# Nanobody changes against a viral ParE-like toxin domain

The target is a viral protein containing a ParE-like toxin domain, and the sequence used here may be only part of that protein. The site combines a helix, a basic loop and a neighbouring stretch of strand and turn.

Target sequence: MKKQVQLINGNFMRLHYKPQKKIIEKATKVANDFVSGTVRPRKLSNGLFQVLDISRTERIVIDKEKQIHLMSHEKYNDFVNQR

Starting nanobody (VHH), 122 residues: QVQLQESGGGLVQAGGSLRLSCAVSGSISNILFVDWYRQAPGKQRELVASLNRYDFEEYADSVKGRFTITRDNAKNTVYLQMNSLKPEDTAVYYCHAEAILSWDTGETAHYWGQGTQVTVSS

Residues are numbered sequentially along each chain, without an antibody numbering scheme. All structures and binding effects here come from a computer model, and none is measured.

In the starting design, the binder's CDR2 lies against the target's helix, around Lys26, and its strand, around Ile54. CDR3 follows the target's loop from Arg40 to Ser45, while residues from all three CDRs meet target Arg56. Each mutant carries one change to the binder and is compared with the incumbent, the best design so far. Only a change that improves the prediction is carried forward.

## 1. Glu58 to Asp

Briefly, what does Glu58 to Asp do to binding? It is predicted to impair it severely.

Binder Glu58, in CDR2, rests against target Ser55 and Arg56 and hydrogen-bonds to the Arg56 backbone. The mutant has no reliable placement on the target, so its contacts are unknown. Asp keeps the charge but is one carbon shorter, which suggests that reach matters here.

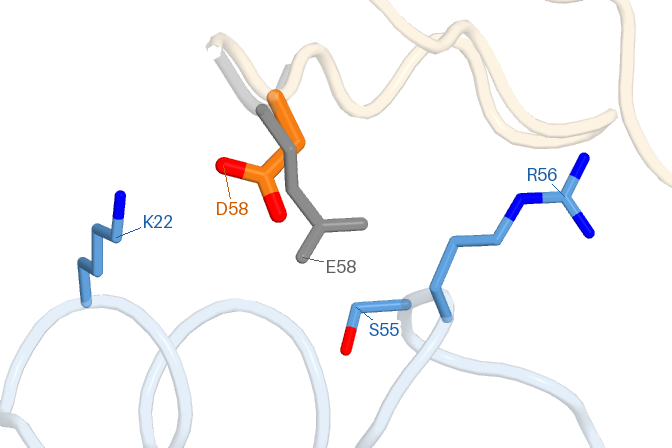
Glu58 to Asp, with the old side chain gray, the new one orange, and target Lys22, Ser55 and Arg56 blue. Each close-up shows one of several predicted models, with close polar atoms joined by dashes; the text counts only contacts that most of the models share.

## 2. Thr105 to Asn

Is Thr105 to Asn worth making? Probably not, as binding is predicted to fall.

Binder Thr105, in CDR3, forms a main-chain hydrogen bond with the main chain of target Ser45. Asn could in principle do the same, but the model cannot position this mutant with confidence. Its larger amide side chain may suit the loop's shape less well.

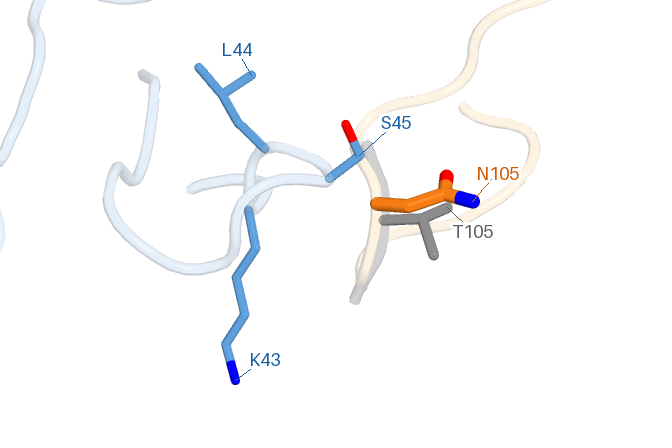
Thr105 to Asn beside target Lys43, Leu44 and Ser45.

## 3. Ser50 to Gln

In which direction does Ser50 to Gln move binding? Steeply downward, according to the prediction.

Binder Ser50, in CDR2, only grazes target Arg56, and the mutant yields no trustworthy complex to inspect. Gln is much longer than Ser and plausibly crowds a space where several binder side chains already surround the arginine.

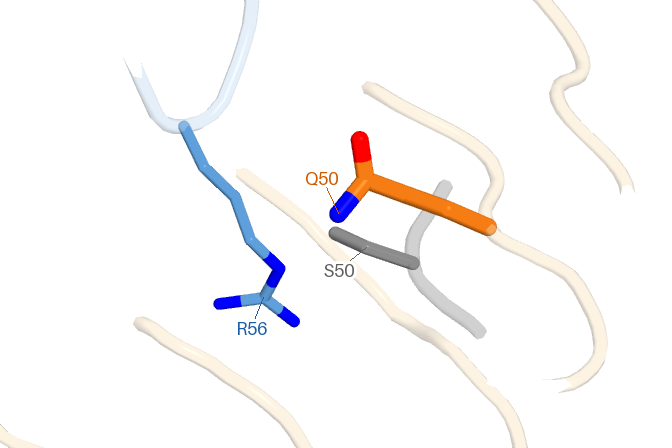
Ser50 to Gln next to target Arg56.

## 4. Phe56 to Val

How does Phe56 to Val fare against the incumbent? It fares worse in the model.

The ring of binder Phe56, in CDR2, covers target Lys22, Ile23, Lys26 and Ser55. The mutant's position on the target is uncertain. With CDR2 arranged as it is in this design, the smaller Val may be unable to replace that coverage of the helix.

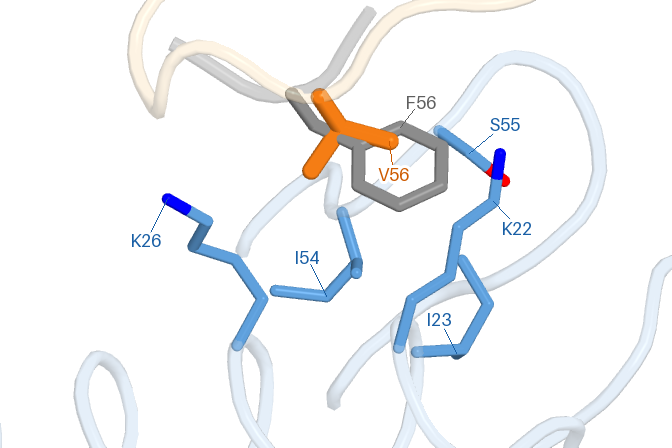
Phe56 to Val among target Lys22, Ile23, Lys26, Ile54 and Ser55.

## 5. Asn52 to Ser

Does Asn52 to Ser make a better binder? Yes, a far better one by prediction, and it becomes the incumbent.

Binder Asn52, in CDR2, hydrogen-bonds to the backbone of target Asp53 and Ile54. Ser keeps only the bond to Ile54, but its neighbours rearrange. Binder Tyr54 and Phe56 both come into contact with target Ile54, and Phe56 leaves Lys22. The backbone hydrogen bond to target Lys26 passes from binder Tyr54 to binder Asp55. The shorter side chain apparently lets CDR2 settle against the strand, a fit that may outweigh the lost bond.

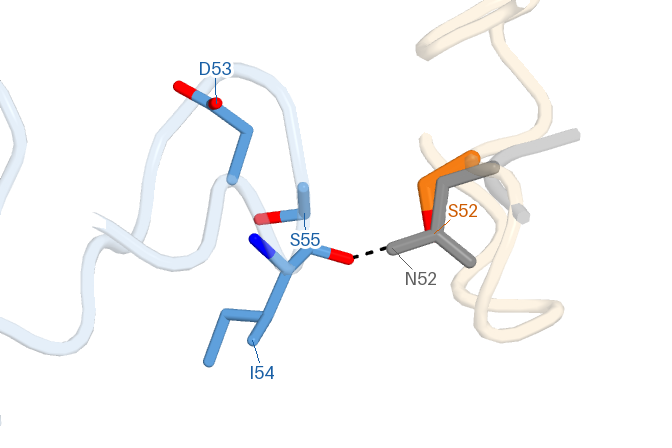
Asn52 to Ser alongside target Asp53, Ile54 and Ser55.

## 6. Leu32 to Phe

In short, how does Leu32 to Phe affect binding? It is expected to impair it greatly.

In the new incumbent, binder Leu32, in CDR1, leans on target Asp53. Phe touches the same residue and adds no partner, so the contacts do not explain the drop. A rigid ring may simply fit less easily than a branched aliphatic chain.

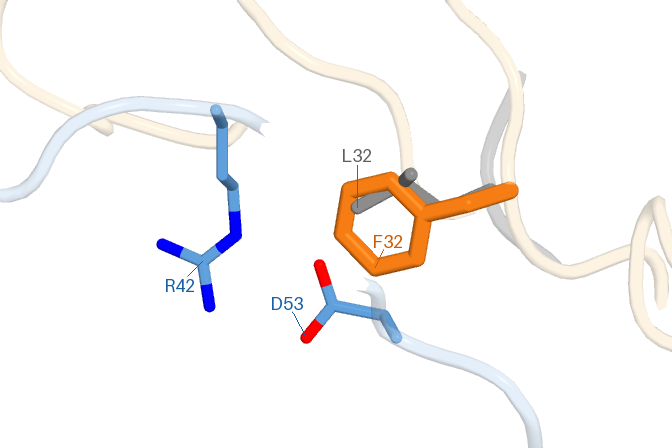
Leu32 to Phe near target Arg42 and Asp53.

## 7. Tyr54 to Trp

Would Tyr54 to Trp be worthwhile? Probably not, since a large loss of binding is predicted.

Binder Tyr54, in CDR2, nestles among target Val30, Val39, Asp53 and Ile54. Trp keeps these and also reaches Leu52, but binder Glu58 loses its hydrogen bonds to target Ser55 and the Thr57 backbone. The larger ring may gain its extra contact by shifting the rest of CDR2.

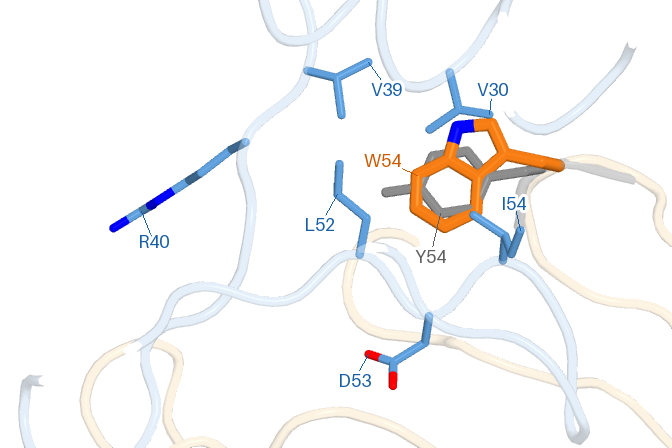
Tyr54 to Trp amid target Val30, Val39, Arg40, Leu52, Asp53 and Ile54.

## 8. Phe56 to Val

With Ser52 in place, which way does Phe56 to Val shift binding? Upward, in the prediction, and this mutant becomes the incumbent.

Binder Phe56 now touches target Lys26, Ile54 and Ser55, and Val retains all three. Binder Tyr54 takes the backbone hydrogen bond to Lys26 back from Asp55 and gives up its contact with target Val39.

The same change lowers predicted binding in mutant 4, and the two backgrounds differ only at position 52. Once Ser52 reseats CDR2, a compact side chain seems sufficient and may let the loop lie more comfortably.

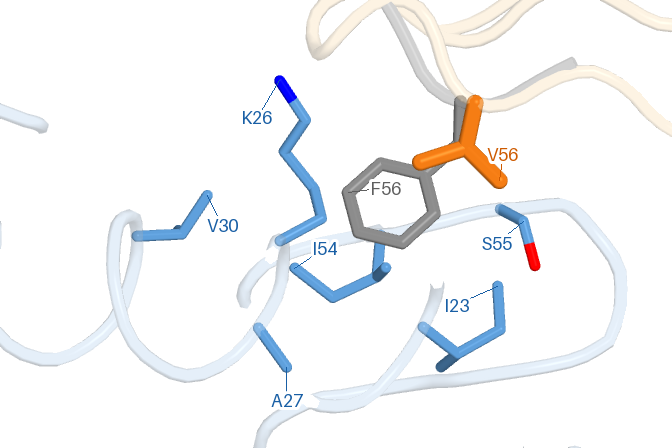
Phe56 to Val with target Ile23, Lys26, Ala27, Val30, Ile54 and Ser55.

## 9. Ser50 to Met

How does Ser50 to Met compare with the incumbent? It is predicted to fare worse.

Binder Ser50 now sits against target Arg56. Met extends that contact to Ser55, while binder Glu58 loses its hydrogen bonds to the backbone of target Arg56 and Thr57. Long side chains, both polar and nonpolar, have now done poorly here, which points to limited room.

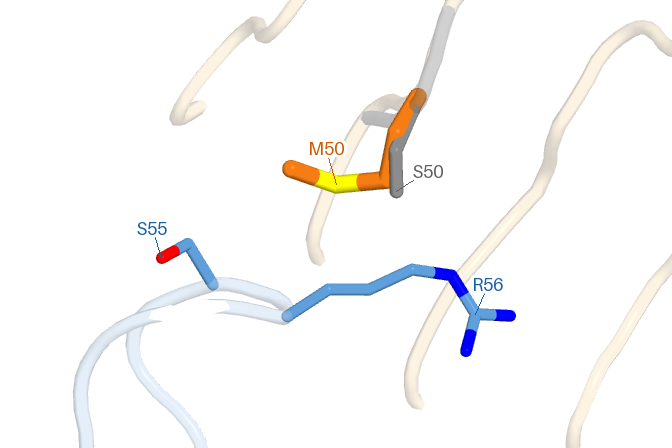
Ser50 to Met beside target Ser55 and Arg56.

## 10. Leu32 to Phe

With Val56 present, does Leu32 to Phe make a better binder? No, the model predicts a worse one.

As before, either CDR1 side chain meets only target Asp53, and the contacts reveal no cause. Unlike the change at position 56, this one goes the same way in both backgrounds tested.

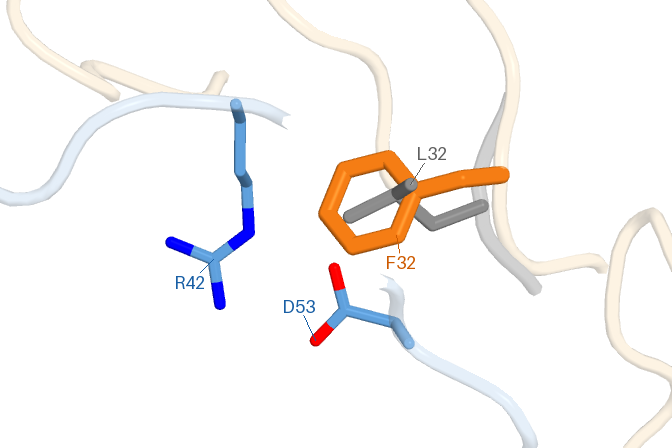
Leu32 to Phe shown with target Arg42 and Asp53.

## 11. Val56 to Thr

Briefly, what does Val56 to Thr do to binding? It has essentially no predicted effect, so Val stays.

Thr resembles Val in shape, with a hydroxyl replacing one methyl group. It keeps the contact with target Ser55 but trades packing against Lys26 and Ile54 for a hydrogen bond to the Ile54 backbone. Binder Glu58 also loses its bond to the target's Thr57 backbone. These gains and losses appear to balance.

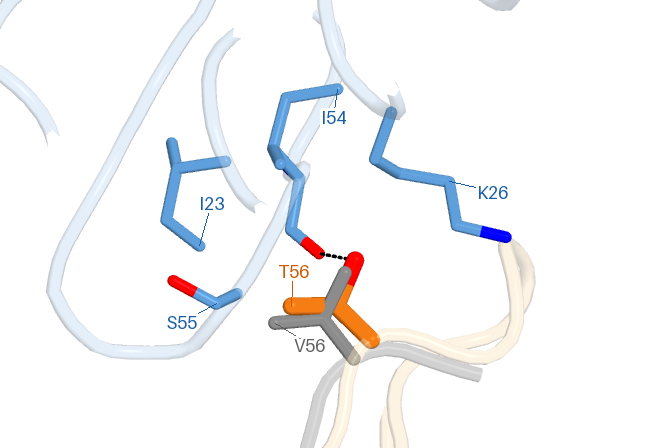
Val56 to Thr among target Ile23, Lys26, Ile54 and Ser55.

## 12. Thr105 to Ser

Is Thr105 to Ser worth adopting? Not for binding, where no real change is expected.

Ser preserves the main-chain hydrogen bond to target Ser45, so the methyl group of Thr seems dispensable. Given the earlier result with Asn, this CDR3 position may prefer a small hydroxyl-bearing residue, although Asn is tested only in the starting design.

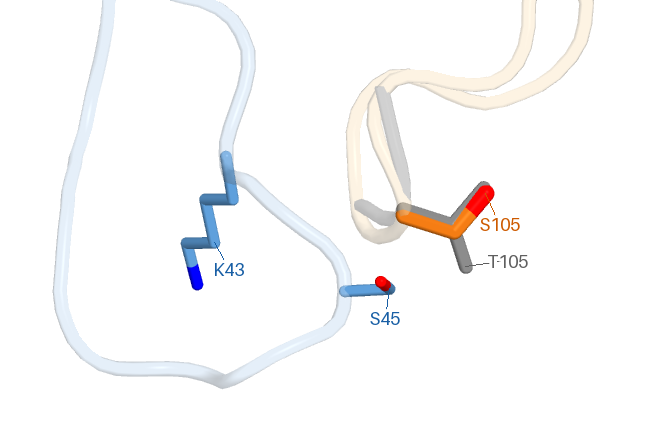
Thr105 to Ser near target Lys43 and Ser45.

## 13. Asp35 to Asn

In which direction does Asp35 to Asn take binding? In neither, as the prediction stays about level.

Binder Asp35, in CDR1, lies against target Arg56 and forms a salt bridge with it. Neutral Asn makes only glancing contact, and binder Glu98, in CDR3, loses its own salt bridge to Arg56. Binder Leu47 meanwhile comes into contact with the arginine. That packing may compensate, or the two bridges may contribute less than their charges suggest.

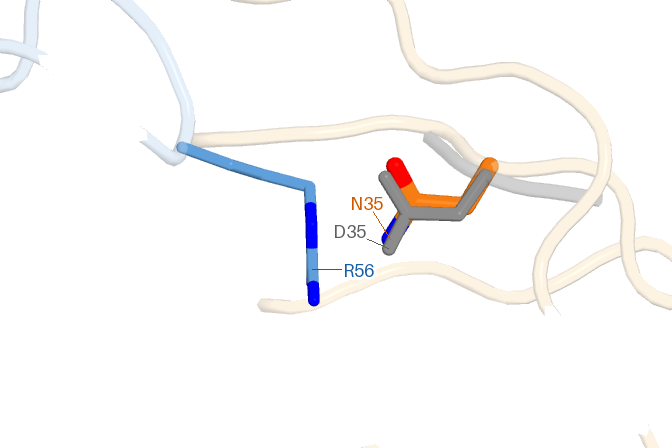
Asp35 to Asn facing target Arg56.

## 14. Asp35 to Tyr

How does Asp35 to Tyr fare against the incumbent? Its predicted binding is weaker.

Tyr still touches target Arg56. As with Asn, both salt bridges disappear and binder Leu47 gains contact. This time binder Ser50 also loses its contact with Arg56, and binder Glu58 its bond to the target's Thr57 backbone. Since Asn removes the charge without a predicted penalty, the bulk of Tyr is the likelier cause.

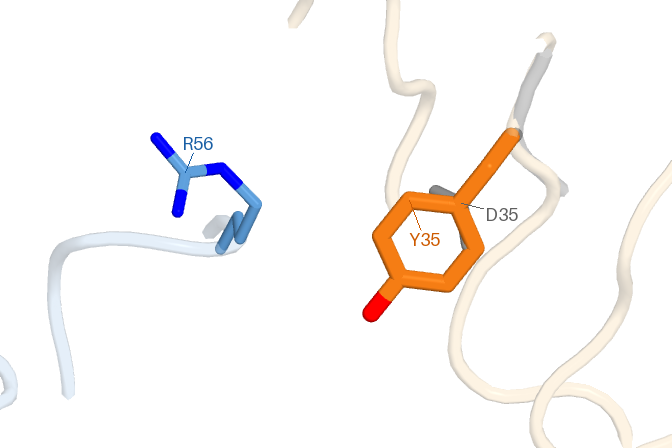
Asp35 to Tyr facing target Arg56.

## 15. Leu32 to Tyr

Does Leu32 to Tyr improve the binder? No, it is predicted to make it worse.

Tyr keeps the contact with target Asp53 and also reaches Arg42. In CDR3, binder Asp104 gains a salt bridge to target Arg40, but Gly106 loses its backbone hydrogen bond to Arg42. That loss may contribute, yet Phe does poorly without it, so an awkward fit for aromatic rings better accounts for all the results here.

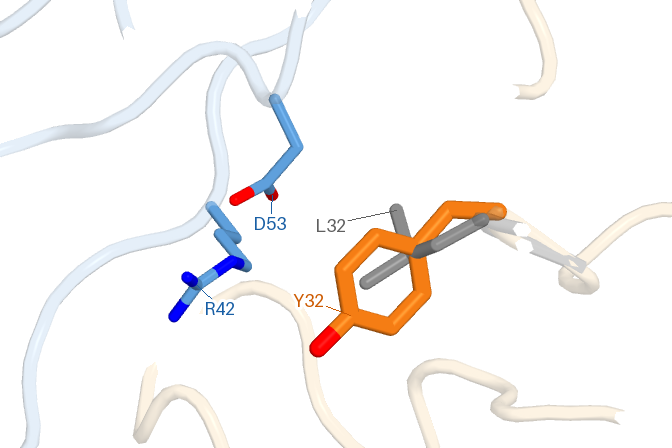
Leu32 to Tyr with target Arg42 and Asp53.

## 16. Asp104 to Glu

What does Asp104 to Glu do to binding? Nothing appreciable is predicted.

Binder Asp104, in CDR3, merely brushes target Lys43 and Leu44. The longer Glu lies against Lys43 and forms a salt bridge with it. Bridges between flexible surface side chains often yield little because water competes for both charges, which may be the case here.

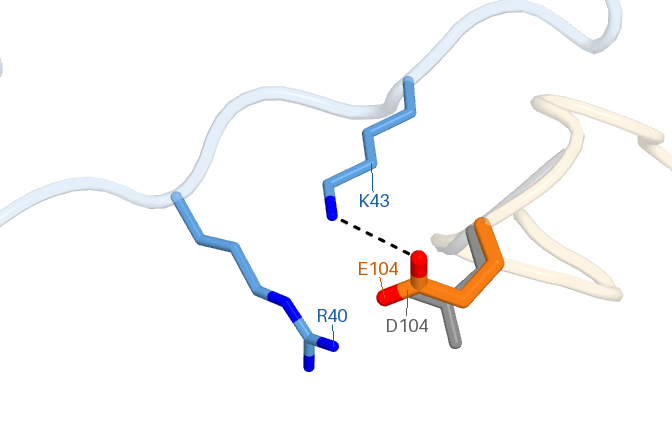
Asp104 to Glu near target Arg40 and Lys43.

## 17. His96 to Asn

Is His96 to Asn worth making? Not for binding, which is expected to stay about the same.

At the base of CDR3, both His and Asn make only slight contact with target Arg56, so the position appears peripheral. Binder Glu58 loses its bond to the target's Thr57 backbone, as in mutant 11, suggesting that this bond alone is not decisive.

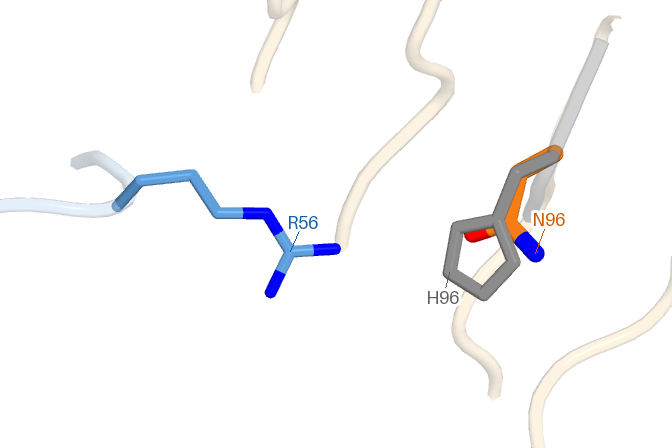
His96 to Asn beside target Arg56.

## What this target wants from a binder

The best design overall is mutant 8, which carries Asn52 to Ser and Phe56 to Val. It is predicted to bind far better than the starting nanobody, and its modelled interface is moderately confident.

Final sequence: QVQLQESGGGLVQAGGSLRLSCAVSGSISNILFVDWYRQAPGKQRELVASLSRYDVEEYADSVKGRFTITRDNAKNTVYLQMNSLKPEDTAVYYCHAEAILSWDTGETAHYWGQGTQVTVSS

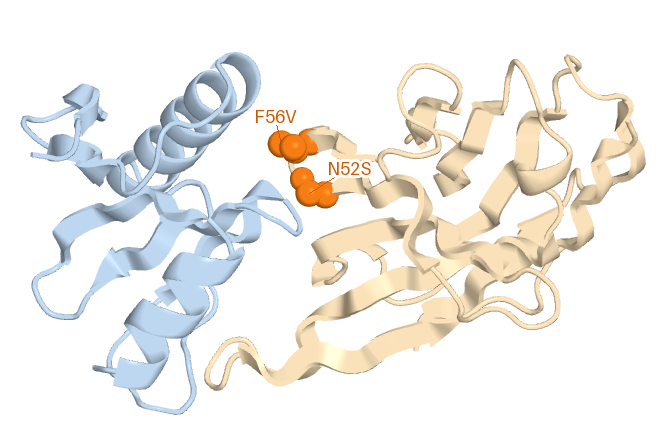
The final complex, with the target pale blue, the binder pale orange and the side chains that differ from the start as orange spheres.

The predictions favor a CDR2 that fits closely against the target's helix and strand. Binder position 52 does best with a small Ser bonded to the backbone of target Ile54. With Ser there, position 56 favors compact Val or Thr. Tyr suits position 54, against target Lys26, Val30, Asp53 and Ile54. Position 58 favors the reach of Glu, which hydrogen-bonds along target Ser55 to Thr57 despite lying near the target's own like-charged Glu58.

Around target Arg56, size appears to matter more than charge, with Ser preferred at binder position 50 and Asp or Asn at 35. Leu is the preferred residue at 32, against target Asp53. Binder Phe33, Ile100 and Trp103 supply further packing, though no mutant tests them. CDR3 also holds the target's basic loop through main-chain hydrogen bonds, with Thr or Ser acceptable at 105.

The predictions argue against aromatic rings at 32, Tyr at 35, long side chains at 50, Trp at 54, Asp at 58 and Asn at 105. They favor overall fit above any added contact or salt bridge, and they show that a change can be worth retesting once a neighbour has changed.